A loop tryptophan, set among acidic residues and near a patch of hydrophobic strand side chains, marked the site on the target, a DUF1828 domain-containing protein from Weeksellaceae. The binder was a 63-residue miniprotein with four helices. All structures, and all gains, losses and ties in binding, were computed rather than measured.

Target sequence: MKNILKPFTSIGEFRLNSLISDYSNIFNLIEDEYDNITNWTTYYVEGQDIILFVENKFIVSIKCKELCIYNNINLIKSSTDIFKTMNLNVQFDEEVYIDDFEIQKVYNVDSLGLQCWTNVNNIIVSIII

Starting binder sequence: MSERFREYIAMLLFVARRSRKHARMAEEFLASGPTEEEVKALVAYSLKRMRGLYPEILREWRR

Predicted complex (target, then binder):
Amino acid sequence: MKNILKPFTSIGEFRLNSLISDYSNIFNLIEDEYDNITNWTTYYVEGQDIILFVENKFIVSIKCKELCIYNNINLIKSSTDIFKTMNLNVQFDEEVYIDDFEIQKVYNVDSLGLQCWTNVNNIIVSIII
Amino acid sequence: MSERFREYIAMLLFVARRSRKHARMAEEFLASGPTEEEVKALVAYSLKRMRGLYPEILREWRR
């Protein structure tokens, strides 16, 4: 399956602001523990590179780590410079310590409604909408 | 101070240590004297802002 990014809308077959129950008969969803601080439940799509964040039964955010296609380009493993070649603004947000030895950088691409996490060399390791 | 309030503060600091930006935000916020509900809200905001790492952070906290 192709993980085509449609800005503000979807990655692959998974749509923002849709009911998680729309997918339970089509995909094998692995439900993680509900968190009462965020009111989020995380769903993993078995056999796919998709993580779904759900609030009040609706998908509110979607993450992918291996494949995210925009303009026929896989954004994963691309440099953030790819957005500049598309005349899109990329705004650095913060450095995040993954553990004692790994730092990732967070960038926002507001015109696409996405956040990308990169290694220290600005190579995209995950995309979140 | 209730145990939940202390727990929310501890969780805020646990999340915030992952980022200097969040650590500064957390420090300024706590200095303002927030209520238990306000601290809980900031923990939720911080976790959602770090949603690229959110399941991992929760897993570590629950250990």
């Amino acid at each position: 399956m192709k993980n085509i990014l449609k800005p503000f809308t979807s990655i692959g077959e998974f749509r923002l602001n849709s009911l998680i129950s729309d997918y339970s008969n089509i995909f094998n969803l692995i439900e993680d523990e509900y968190d009462n601080i965020t009111n989020w439940t995380t769903y993993y799509v078995e056999g796919q590179d998709i993580i779904l964040f759900v609030e009040n039964k609706f998908i509110v955010s979607i993450k992918c780590k291996e494949l995210c296609i925009y303009n026929n380009i896989n954004l994963i493993k691309s440099s953030t410079d790819i957005f500049k070649t598309m005349n899109l603004n990329v705004q650095f947000d913060e450095e995040v310590y993954i553990d004692d030895f790994e730092i990732q950088k967070v960038y926002n691409v507001d015109s696409l409604g996405l956040q990308c996490w990169t290694n220290v060399n600005n190579i995209i390791v995950s995309i979140i909408i | 101070m209730s145990e939940r309030f202390r727990e929310y503060i501890a969780m805020l600091l646990f999340v915030a240590r992952r980022s200097r930006k969040h650590a500064r935000m957390a420090e300024e916020f706590l200095a303002s004297g927030p209520t238990e509900e306000e601290v809980k809200a900031l923990v939720a905001y911080s976790l959602k802002r770090m949603r690229g790492l959110y399941p991992e952070i929760l897993r570590e906290w629950r250990r």

Each candidate carried one or two binder mutations and was compared with its parent, the best design up to that point.

## Candidate 1: position 40

K40->L was disfavored by the calculation. On binder helix 3, leucine rested against target I37 just as lysine had, so the greasier side chain found no new partner. Binder K48 lost its salt bridge to target E55, a possible indirect cost.

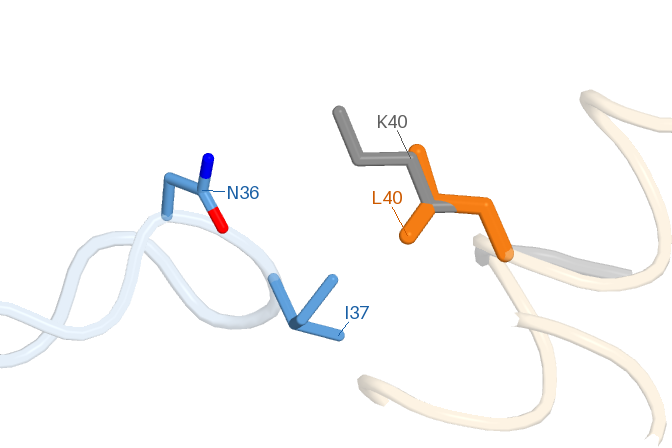
K40->L near target N36 and I37, with the old side chain in gray, the new one in orange and target residues in blue. These views use one predicted model apiece and draw its polar contacts as dashes; the description keeps to bonds found in a majority of the models.

## Candidate 2: positions 8 and 48

Y8->F + K48->N was predicted to impair binding severely. Phenylalanine preserved helix 1's contact with target I37. On helix 3, lysine had lain along target T38 and W40, hydrogen-bonded to the T38 backbone and paired with E55; the shorter, neutral asparagine retained only W40. That loss seemed the likelier cause, although the pair could not establish it.

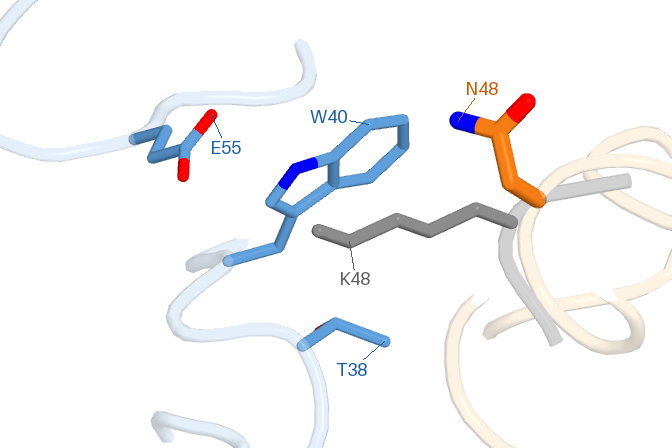
K48->N with target T38, W40 and E55.

## Candidate 3: position 20

R20->K left computed binding about the same, and the parent was retained. Either basic side chain on helix 2 only grazed target Y97, consistent with a peripheral position in this design.

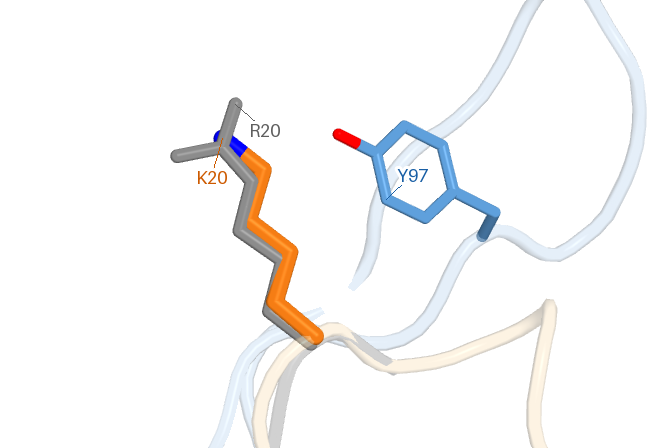
R20->K beside target Y97.

## Candidate 4: position 11

With M11->R, computed binding went up, and this candidate became the parent. Arginine kept methionine's contact from helix 1 to target I37 and added a salt bridge to D35. Its aliphatic stem and charged tip probably suited a loop offering both kinds of partner. Binder M50 also met target V96, while binder Y54 gave up a hydrogen bond to D35.

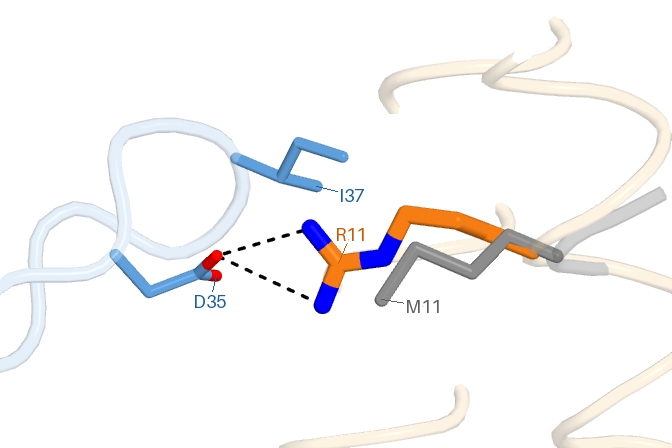
M11->R with target D35 and I37.

## Candidate 5: position 58

The calculation was essentially indifferent to L58->I, so the parent stood. Both isomers leaned from helix 4 onto target D35. New contacts nearby, from binder P55 to target T42 and binder R62 to target D35, brought no clear benefit.

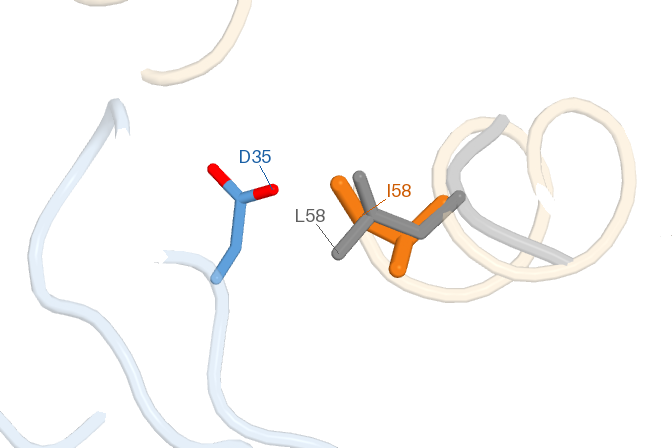
L58->I beside target D35.

## Candidate 6: positions 52 and 62

G52->V + R62->L was far less likely to bind, by the model, which could not place it reliably. In the parent, the loop backbone at G52 had hydrogen-bonded to target K63, and R62 on helix 4 had formed salt bridges with target D32 and E33. Valine may have crowded or strained the loop, and leucine could not pair with acids, but neither explanation was tested alone.

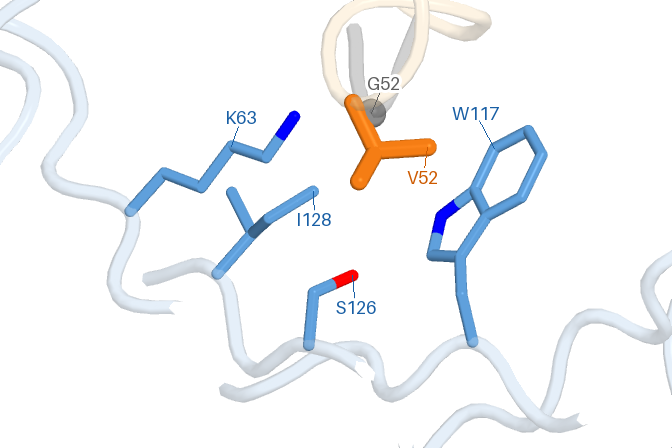
G52->V with target K63, W117, S126 and I128.

## Candidate 7: position 48

K48->N, now on its own, was strongly disfavored by the calculation. Asparagine again touched target W40 but lost T38 and the E55 salt bridge. This mutation was thus sufficient for a large predicted loss, and could have accounted for candidate 2.

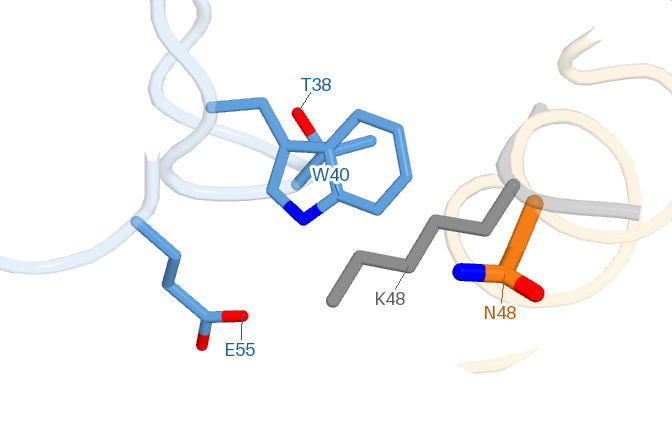
K48->N with target T38, W40 and E55.

## Candidate 8: positions 11 and 62

Computed binding fell sharply with R11->K + R62->M. Lysine stayed against target I37 but, despite its charge, made no salt bridge to D35. Methionine merely brushed target E33, where arginine had engaged both D32 and E33. Weaker pairing with this acidic loop was a plausible cause, though each mutation's share was unresolved.

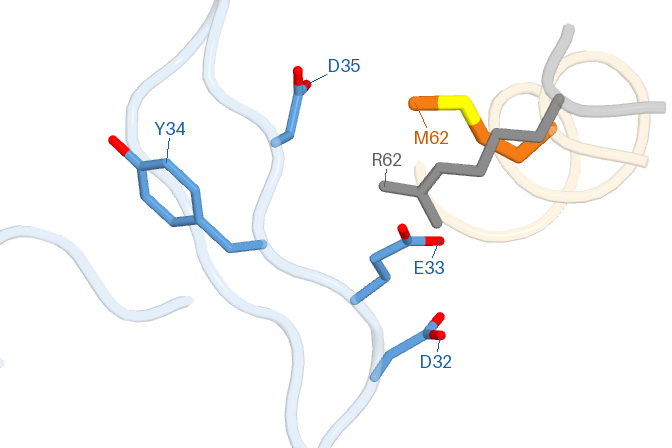
R62->M with target D32, E33, Y34 and D35.

## Candidate 9: position 48

K48->L made binding much less likely, by the model. Like asparagine, leucine kept target W40 and forfeited T38 and E55. With polar and nonpolar replacements faring alike, the position appeared to need lysine's reach and terminal charge.

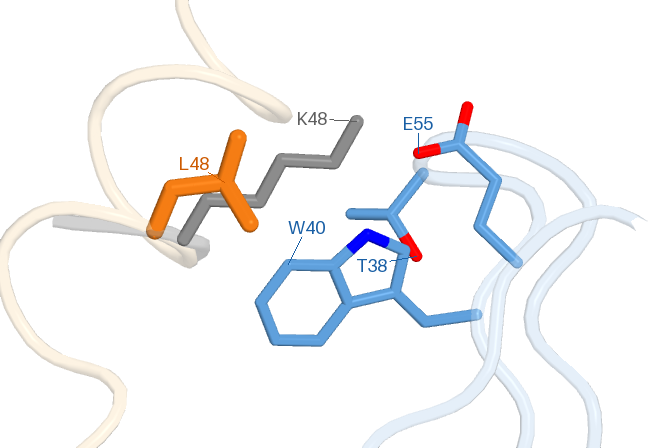
K48->L with target T38, W40 and E55.

## Candidate 10: positions 49 and 55

R49->K + P55->A was predicted to improve binding, and both mutations were carried forward. On helix 3, lysine preserved the salt bridge to target D93 and the backbone hydrogen bond to Q115, and also reached E94. On helix 4, alanine gave up proline's contact with target F53 and only skimmed D32 and Y44. Binder M50 gained contact with target W117. Better charge pairing or a more relaxed helix may have helped, but neither mutation could be credited separately.

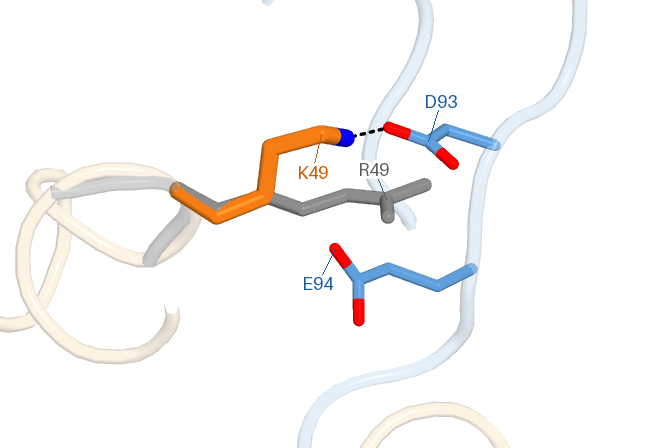
R49->K with target D93 and E94.

## Candidate 11: positions 21 and 53

The calculation weighed heavily against K21->E + L53->S. On helix 2, a salt bridge to target D93 gave way to a negative charge beside D93 and E94. In the binder loop, leucine had covered target I98 and W117, whereas serine reached only W117. Charge repulsion and reduced hydrophobic burial could each have contributed.

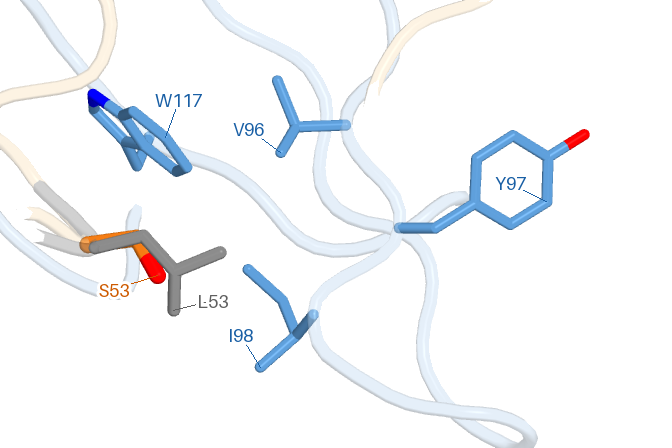
L53->S with target V96, Y97, I98 and W117.

## Candidate 12: positions 20 and 59

R20->A + R59->H sent computed binding steeply down. In this parent R20 hydrogen-bonded to target Y97, and alanine held no lasting contact. On helix 4, R59 had paired with target D32 and hydrogen-bonded to Y44; the shorter, mostly neutral histidine offered a hydrogen bond to D32 and simple contact with Y44. Either loss might have mattered.

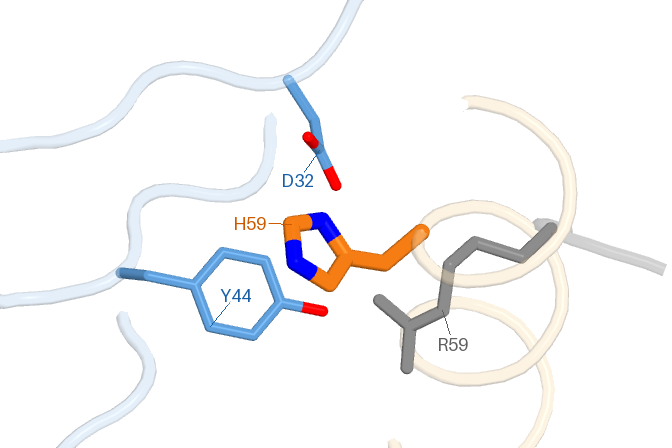
R59->H with target D32 and Y44, the old binder laid onto the new pose.

## Candidate 13: positions 18 and 29

R18->Y + F29->L was favored by the calculation and became the parent. On helix 1, tyrosine retained the main-chain hydrogen bond with target Y97 but lost arginine's additional bonds to the backbone of Y97 and I98. Position 29, on helix 2, had no persistent target contact with either residue. The contacts did not explain the gain.

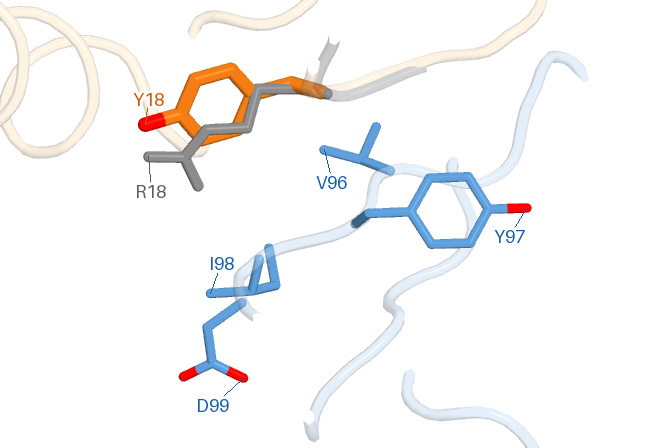
R18->Y with target V96, Y97, I98 and D99.

## Candidate 14: position 19

For S19->Y, the model predicted greatly impaired binding and yielded no dependable pose. Serine, in the loop between helices 1 and 2, had hydrogen-bonded to target E94. An aromatic ring was probably too bulky so close to the target strand.

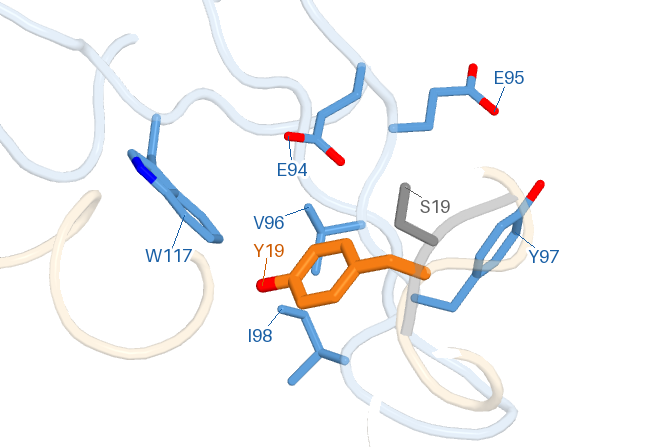
S19->Y, laid onto the earlier design's pose, with target E94, E95, V96, Y97, I98 and W117.

## Candidate 15: positions 44 and 51

A44->P + R51->K lowered computed binding by a wide margin. Proline lost alanine's contacts with target I37 and T38, and binder K40 also left I37, as might follow if proline distorted helix 3. In the loop, lysine still lay against target W40 and I128 but lacked arginine's hydrogen bond to S61. The two effects were not separated.

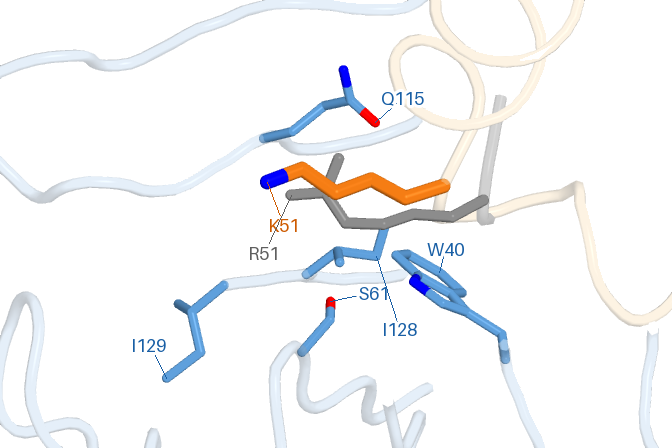
R51->K with target W40, S61, Q115, I128 and I129.

## Candidate 16: positions 18 and 54

By the model, Y18->G + Y54->F was much less likely to bind. Glycine kept the main-chain bond to target Y97, though its flexibility may have loosened helix 1. On helix 4, phenylalanine still nestled against target T38, W40 and F53 and also touched D35, but had no hydroxyl to bond with T38. Binder K48 lost its bond to the T38 backbone too. Either mutation could have been responsible.

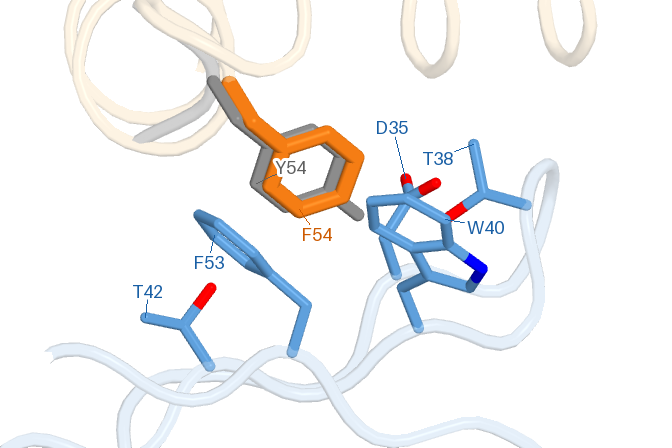
Y54->F with target D35, T38, W40, T42 and F53.

## Final design and preferences of the site

Candidate 13 was the best overall, carrying M11->R + R18->Y + F29->L + R49->K + P55->A. Its interface was confidently modelled, and its predicted binding far exceeded that of the starting design.

Final binder sequence: MSERFREYIARLLFVARYSRKHARMAEELLASGPTEEEVKALVAYSLKKMRGLYAEILREWRR

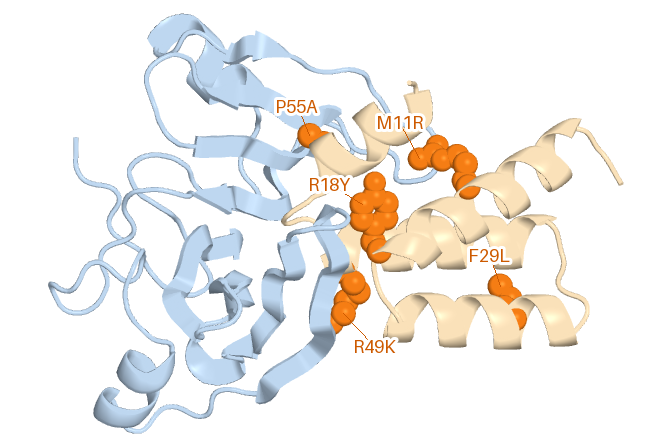
The final complex, with the target in pale blue, the binder in pale orange and side chains that differ from the start as orange spheres.

The predictions favored long, basic binder side chains facing the target's acids. Single mutations supported R11 spanning target D35 and I37, and K48 running past target T38 and W40 to E55. They also supported small, polar S19 beside target E94, and lysine over leucine at binder position 40.

Evidence from paired mutations was less direct. It favored binder K21 and K49 near target D93, and binder R59 and R62 near target D32 and E33. Around the target's aromatic residues, it favored binder R51 against W40, the ring and hydroxyl of binder Y54 at F53 and T38, and hydrophobic binder L53 over I98 and W117. Small residues appeared to suit binder positions 44 (alanine) and 52 (glycine), while R20->K and L58->I were tolerated.

The calculations argued against shortening and neutralizing K48 or adding bulk at position 19 and, more tentatively, against an acid at 21, proline within helix 3, or uncharged replacements for the helix 4 arginines.